The target was Regulator of G-protein signaling 8 from Osteoglossocephalai, possibly just one domain of it.

Target sequence: MKTRLGCLSKKSDSYSDFSEFLPPAHDTTARWLKLSTDEVVRWSESFDHLLSHKHGLAAFRTFLKSEFSDENIEFWMACEEYKKTKSSTKLVSKANKIYQEFLDIQAPREVNIDHRTREKTKQSLEDPSPTSLNEVQAKVYSLMERDSYPRFLRSKMYKDLVSRAHARGQRRSV

Starting nanobody, with both chains numbered sequentially: QVQLQESGGGLVQAGGSLRLSCAASGSTEDIVTMGWYRQAPGKQREFVAISLFSYINYAGSVKGRFTISRDNAKNTVYLQMNSLEPEDTAVYYCNVMTAYYEYWGQGTQVTVSA

A model of the two together, with the target as the first chain:
């Protein structure tokens, strides 16, 4: 079966970009100004910069969702939330949910990791700690950094965001 | 938490127009992306239109006929659907993303009769 994602994948090689702005309220303008040329450009300087900025993270997630390939970023984010969990009871619960959703064989949103990594992670979750998912998270981060991140930087979405930041008079903010 | 309320669906003859609305409420300050997807009977859910800051994009099948817009003061996204065709018949879903979460509406039915 072709993936159920075919209907969002545009096999056509071009999408017309409509330059329609929403009618701006003060909030839209202020948020765009905070998303200055410097900020959008920093997303291309490292994957860490992209993921650590809430607007960059949202844009990246939006891009990957449009390609039906967002399981890795969603897993990475779940791991970020997991490591901030202070309750031992909640750690166990979150670890089980993450494993069932992303890591188990044939998980509904299975990330692309090798068998060895899956087994090491399963063993580390027998006695969960805040660091139990760090190794698998780092491997998934590397997968995205080598593949998804370069695709995002070449995307029409990212290029339009850079272009619009310059055009809105981020005047000599370089 | 964000709650989504869709409206504007219904039955229309081919060539007609409808305007869908999706109002977001709750913790809306972090909303970045608003958009529309649809699912026809027996088909997979497909992308229709998206608004992310100044970036707007459409599926090729609706380009030129559909227009997405949003009113950030009301946290509402609209889909103006013109020149509707029977192939546009589907349940239309509002989709909203923050940096950390994704939300879906319950869907609104659009039926285009020949």
């Amino acid at each position: 079966m072709k993936t159920r994602l075919g209907c969002l994948s545009k096999k056509s090689d071009s999408y017309s970009d409509f330059s329609e702005f929403l009618p701006p309220a003060h909030d839209t303008t202020a948020r765009w100004l905070k998303l200055s040329t410097d900020e959008v450009v920093r997303w291309s300087e490292s994957f860490d910069h992209l993921l650590s900025h809430k607007h960059g993270l949202a844009a990246f997630r939006t891009f990957l969702k449009s390609e039906f390939s967002d399981e890795n970023i969603e897993f990475w984010m779940a791991c970020e939330e997991y490591k901030k969990t202070k309750s031992s009871t909640k750690l166990v619960s979150k670890a089980n949910k993450i494993y069932q959703e992303f890591l188990d064989i044939q998980a509904p949103r299975e990330v692309n990791i090798d068998h060895r990594t899956r087994e090491k992670t399963k063993q580390s979750l027998e006695d969960p700690s805040p660091t139990s998912l760090n190794e698998v998270q780092a491997k998934v981060y590397s997968l995205m950094e080598r593949d998804s991140y370069p695709r995002f930087l070449r995307s029409k979405m990212y290029k339009d965001l850079v272009s619009r930041a310059h055009a809105r008079g981020q005047r000599r903010s370089v | 938490q964000v709650q989504l309320q869709e409206s504007g669906g219904g039955l229309v003859q081919a060539g007609g127009s409808l305007r869908l609305s999706c109002a977001a409420s709750g913790s809306t300050e972090d909303i970045v992306t608003m958009g529309w997807y649809r699912q026809a009977p027996g088909k997979q859910r497909e992308f229709v239109a998206i608004s992310l800051f100044s970036y707007i994009n459409y599926a090729g099948s609706v380009k030129g006929r559909f227009t997405i817009s949003r009113d950030n003061a009301k946290n509402t996204v609209y889909l103006q659907m013109n020149s509707l065709e029977p192939e546009d018949t589907a349940v239309y879903y509002c989709n909203v993303m923050t940096a950390y979460y994704e939300y879906w509406g319950q869907g609104t039915q659009v039926t285009v009769s020949a």

All structures were computed, and each substitution's effect was inferred from the predicted interface rather than measured.

## Design 1: Y100->S

In the starting nanobody, the first template, Y100 in CDR3 rested against target L57 and M77. Substituting serine was predicted to be damaging, and the template was retained. No reliable pose emerged, but a small polar side chain probably could not cover this hydrophobic patch.

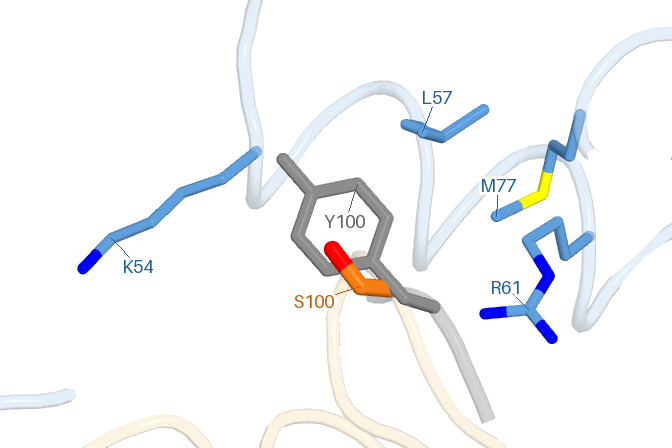
Y100->S near target K54, L57, R61 and M77, with the old side chain gray, the new one orange and target residues blue. The close-ups each come from a single predicted structure, whose polar contacts are dashed; the discussion ignores those that don't recur across predictions.

## Design 2: E102->D

E102 in CDR3 lay along target K65 and formed a salt bridge with it, close to the like charge of target D70. With aspartate, the modelled interaction got stronger, and this design became the template. The salt bridge survived in a shifted pose, while binder Y37 reached target F68 and binder M97 reached K65. The shorter side chain may have eased repulsion from D70.

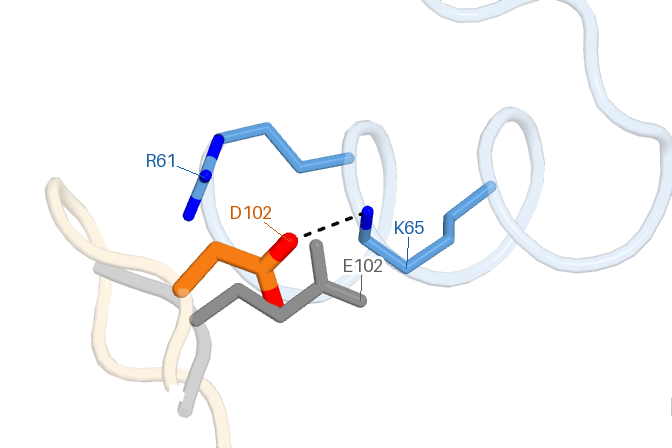
E102->D beside target R61 and K65.

## Design 3: Y100->I

Isoleucine replaced the CDR3 tyrosine that touched target L57 and M77. The substitution was computed to be unfavorable and was dropped. The pose moved, and I100 met only M77. Together with the serine result, this suggested that the patch needed tyrosine's reach or broad ring, beyond hydrophobicity alone.

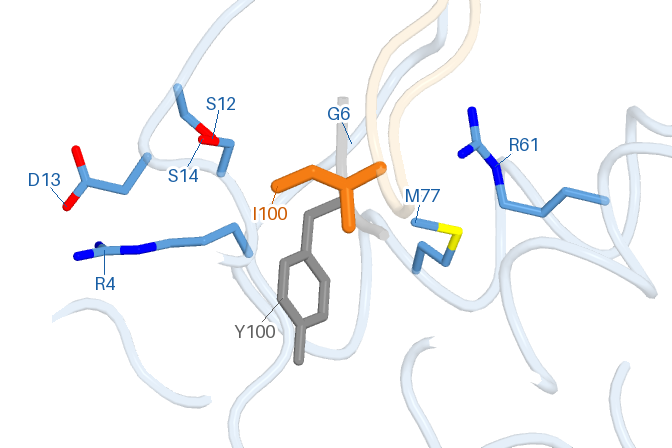
Y100->I with target R61 and M77 among the residues drawn.

## Design 4: Y55->F

Y55 in CDR2 lay against target K156, M157 and D160. Removing its hydroxyl was predicted to be harmless, though with no gain the template stayed. Phenylalanine kept the same partners despite a shift in pose, so the ring appeared to be what mattered.

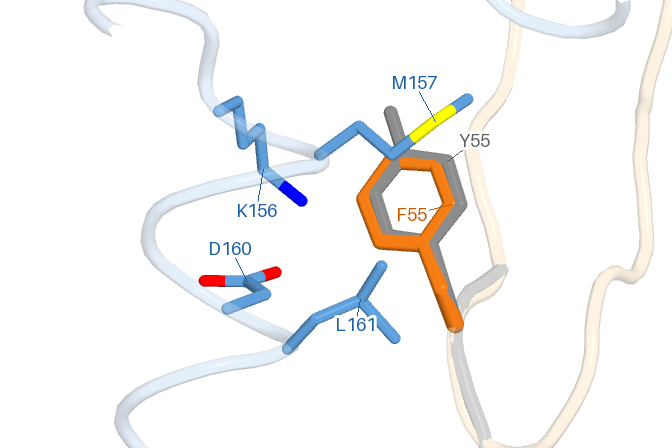
Y55->F at target K156, M157, D160 and L161, with the old binder overlaid on the new pose.

## Design 5: L52->E and Y101->M

L52 in CDR2 nestled against target A59, T62 and M157, whereas Y101 in CDR3 only grazed target R61. Together, the substitutions were predicted to diminish binding sharply, and neither was kept. The complex had no dependable pose. A charge on that largely nonpolar surface was a plausible cause, but the two effects could not be separated.

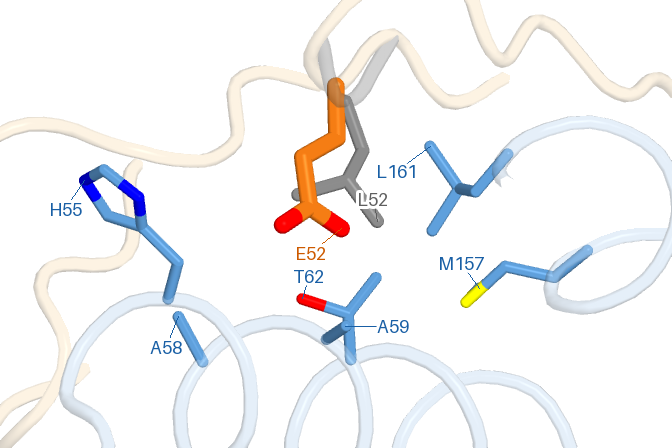
L52->E near target A59, T62, M157 and L161, with the variant overlaid on the earlier pose.

## Design 6: L52->S and N95->D

The leucine contacting target A59, T62 and M157 became serine, while N95, a CDR3 residue that brushed target K65, became aspartate. This pair was predicted to be very harmful and was discarded. Again the pose was uncertain. Both designs lacking L52 had fared badly, consistent with a need for hydrophobic bulk there, although each carried a second substitution.

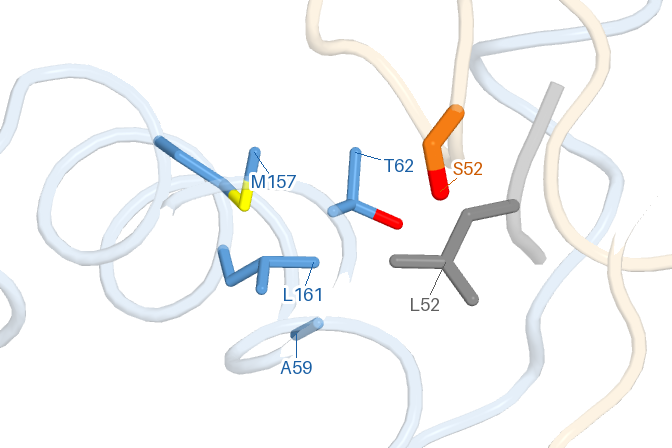
L52->S near target A59, T62, M157 and L161.

## Design 7: Y101->D

Y101 had only a glancing contact with target R61. Aspartate in its place was predicted to be tolerated, leaving the template unchanged. The pose shifted, but D101 remained peripheral and formed no salt bridge with the arginine. This indifference made L52->E the likelier source of the loss in design 5.

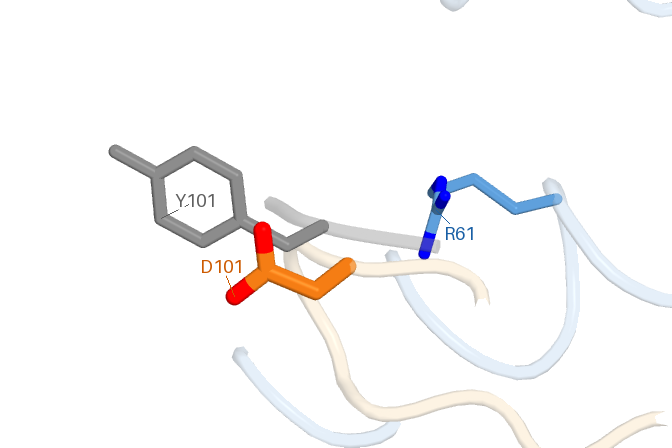
Y101->D beside target R61.

## Design 8: Y58->L

Y58 in CDR2 had no consistent partner on the target. With leucine, the modelled interaction stayed about as strong, and the substitution was not adopted. L58 also made no lasting contact in the shifted pose, which probably explained the lack of effect.

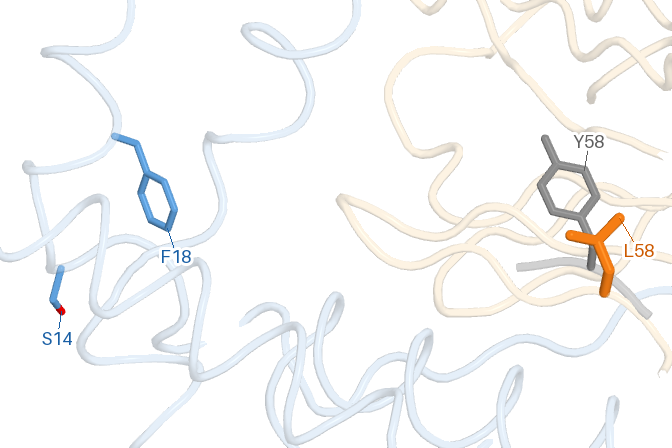
Y58->L with target S14 and F18.

## Design 9: S54->G

S54 in CDR2 leaned against target R164. Glycine was predicted to boost binding and entered the template. As the pose adjusted, G54 made a backbone hydrogen bond with R164. Removing the side chain may have given the loop the room or flexibility to suit the arginine.

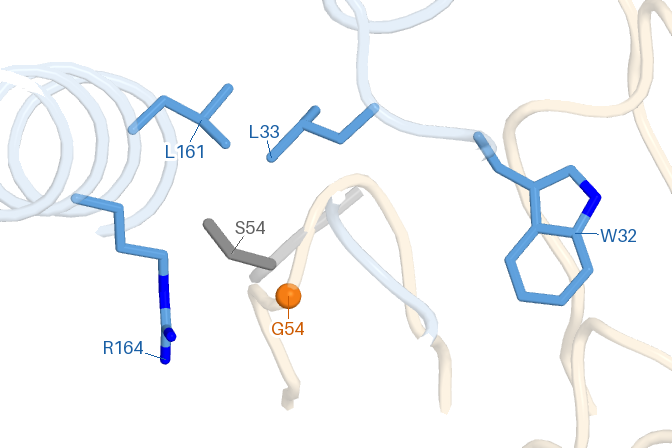
S54->G near target W32, L33, L161 and R164.

## Design 10: T33->V

T33 in CDR1 touched target T62 and hydrogen-bonded to it. Valine, similar in shape but without a hydroxyl, was predicted to be harmful, so threonine stayed. In the altered pose, V33 only skimmed target A58 and T62. Binder Y37 also lost target F68, and binder M97 lost target K65. The hydrogen bond had probably helped seat the surrounding interface.

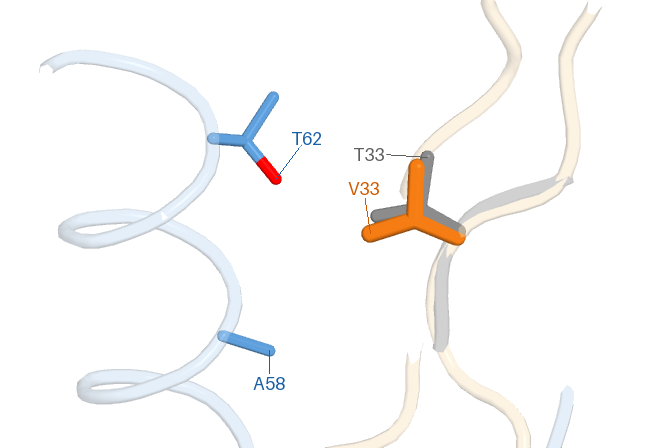
T33->V at target A58 and T62, with the old binder overlaid on the new pose.

## Design 11: T33->V and F53->G

Valine again replaced the threonine bonded to target T62, and glycine replaced F53, whose CDR2 ring sat among target L33, L35, H55 and L161. The combination was computed to be highly unfavorable and was set aside.

V33 rested on target A58, while G53 made only faint contacts around the ring's former site. The binder moved, its V32 gaining target H55 and its L52 gaining L161, but framework residues Y37 and F47 lost contacts with target K65, S66 and F68. The loss exceeded that of T33->V alone, suggesting an added cost from removing the ring.

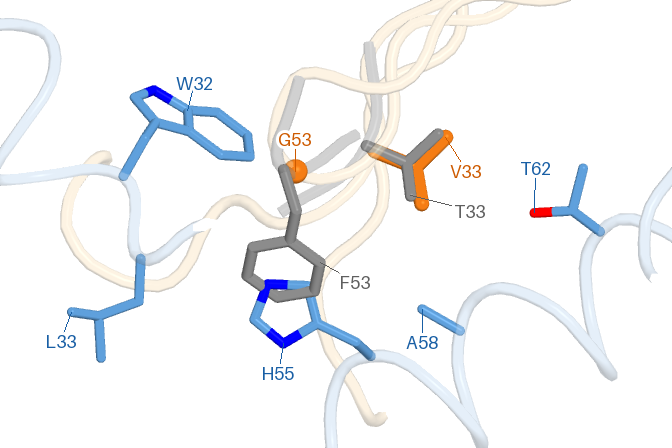
F53->G and T33->V near target W32, L33, H55, A58 and T62, with the old binder overlaid on the new pose.

## Design 12: G54->A

The template's G54 met target R164 through a backbone hydrogen bond. When alanine added a methyl group, the modelled interaction got weaker, and glycine was retained. A54 kept the bond and pressed against R164, but the pose shifted, costing binder T33 its packing with target T62, Y37 its contact with F68, and F47 its contact with S66. As with serine, even a small side chain seemed to hinder the fit.

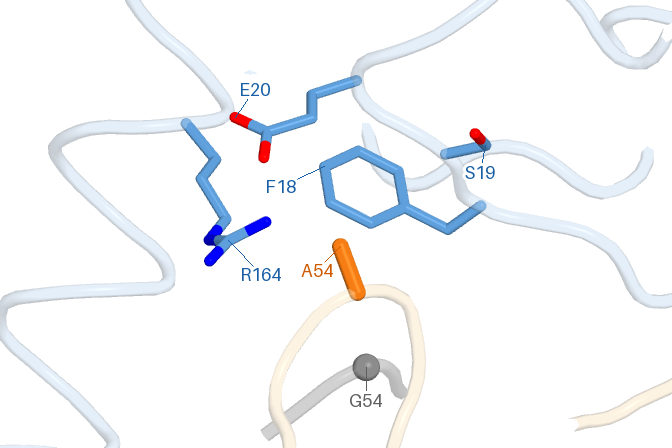
G54->A with target F18, S19, E20 and R164.

## Design 13: M97->E

M97 in CDR3 stretched across target R61, T62 and K65. Glutamate was predicted to be severely damaging and was not carried forward. No trustworthy pose was obtained. Although the basic neighbors might seem to invite an acid, methionine probably served by covering the nonpolar stems of their side chains.

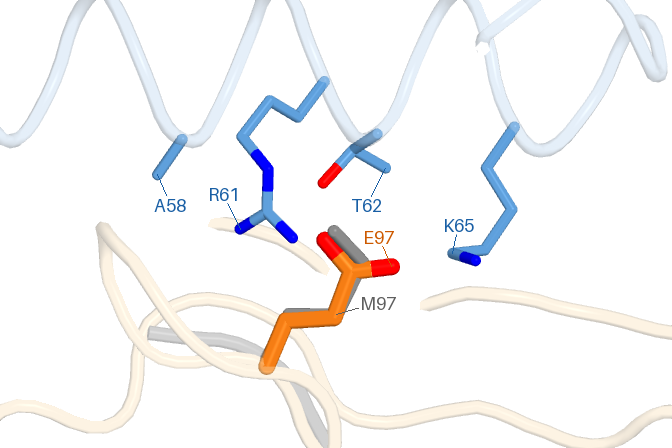
M97->E near target A58, R61, T62 and K65, with the variant overlaid on the earlier pose.

## Design 14: F53->S

Serine alone replaced the phenylalanine lodged among target L33, L35, H55 and L161. This was predicted to diminish binding greatly, and the template stood. S53 instead touched target W32 and made a backbone hydrogen bond with R164. The displaced binder gained contacts through V32, E46 and I50, but its T33 lost the hydrogen bond to target T62. Those gains apparently could not compensate for the missing ring and bond.

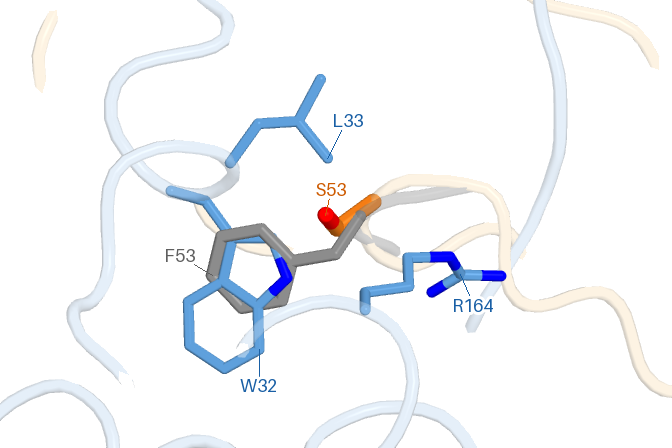
F53->S near target W32, L33 and R164, with the old binder overlaid on the new pose.

## Design 15: F53->H and N95->L

Histidine replaced the ring contacting target L33, L35, H55 and L161, and leucine replaced the asparagine at the edge of target K65. The pair was predicted to be advantageous, and both joined the template.

In the new pose, H53 fitted against target W32, L35, H55 and L161 and hydrogen-bonded to H55, while L95 settled against K65. A ring capable of hydrogen bonding and better coverage of the lysine were both plausible benefits, but neither was tested alone.

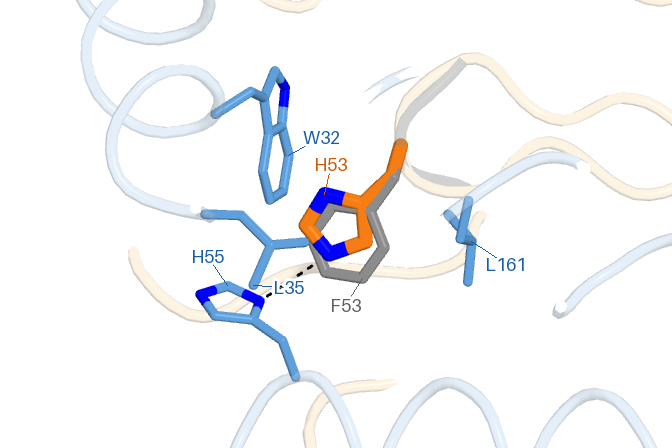
F53->H among target W32, L35, H55 and L161, with the old binder overlaid on the new pose.

## Design 16: H53->K

Binder H53 touched target W32, L35, H55 and L161, with a hydrogen bond to H55. With lysine, the modelled interaction got much weaker, so histidine remained. K53 scarcely reached target L33 and L161, although the shifted pose brought binder E46 onto target F68. Like glycine and serine, the flexible, charged lysine seemed unable to stand in for a flat ring.

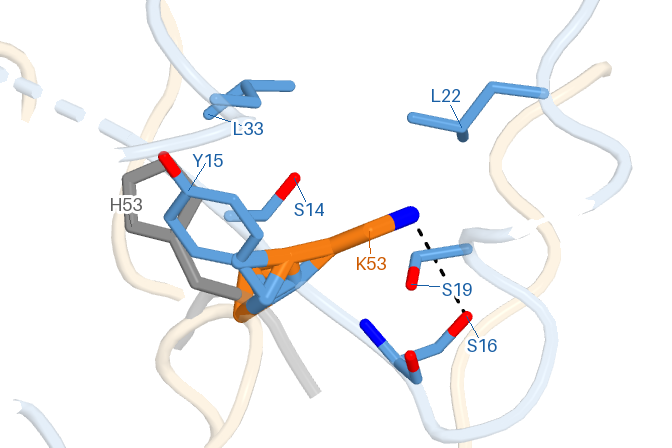
H53->K with target L22 and L33 among the residues drawn and the old binder overlaid on the new pose.

## Design 17: V32->I

V32 in CDR1 rested on target A58. Isoleucine was predicted to be helpful and was incorporated. I32 kept A58 and also reached target H55, while the shift in pose took binder H53 away from target W32. The extra carbon probably extended the packing along the target helix.

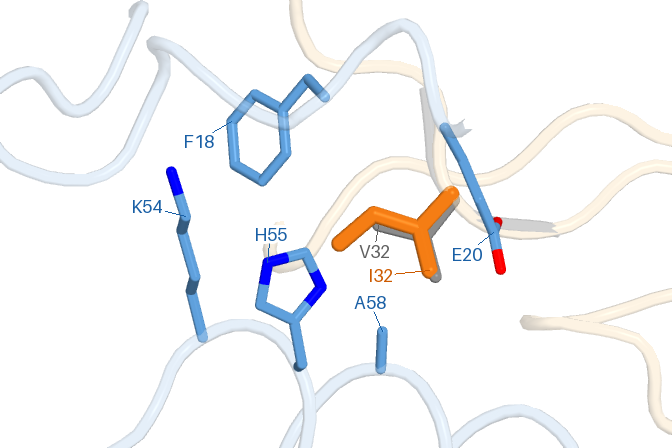
V32->I near target K54, H55 and A58, with the old binder overlaid on the new pose.

## The final design

Design 17 was the best overall, carrying V32->I, F53->H, S54->G, N95->L and E102->D. Its interface was modelled with confidence, and it was computed to be far more favorable than the starting nanobody.

Final sequence: QVQLQESGGGLVQAGGSLRLSCAASGSTEDIITMGWYRQAPGKQREFVAISLHGYINYAGSVKGRFTISRDNAKNTVYLQMNSLEPEDTAVYYCLVMTAYYDYWGQGTQVTVSA

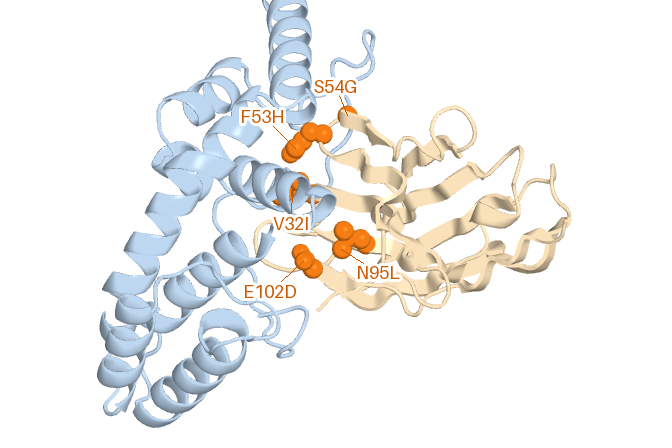
The final complex, with the target pale blue, the binder pale orange and side chains differing from the start as orange spheres.

## What the predictions favored

The target's helical stretch from K54 to S66 held much of the interface. Along it, the predictions favored binder I32 against H55 and A58, the T33 hydroxyl bonded to T62, and an uncharged M97 across R61, T62 and K65. Binder L52 covered A59 and T62 and appeared to need its hydrophobic bulk, while the large Y100 ring spanned L57 and M77.

Target K65 suited the short acid at binder position 102, which in the final design formed salt bridges with both K65 and R61, though it lay near acidic target D70 and E74. Binder L95 also covered K65, but its benefit was never separated from that of H53.

In CDR2, the predictions favored a ring at position 53 against target L35 and H55, glycine at 54 beside target R164, and either tyrosine or phenylalanine at 55. Binder positions 58 and 101 accepted the single substitutions tried without gain. They argued against small or charged replacements at binder position 53 and probably 52, a side chain at 54, losing the hydroxyl at 33, an acid at 97, and smaller residues at 100.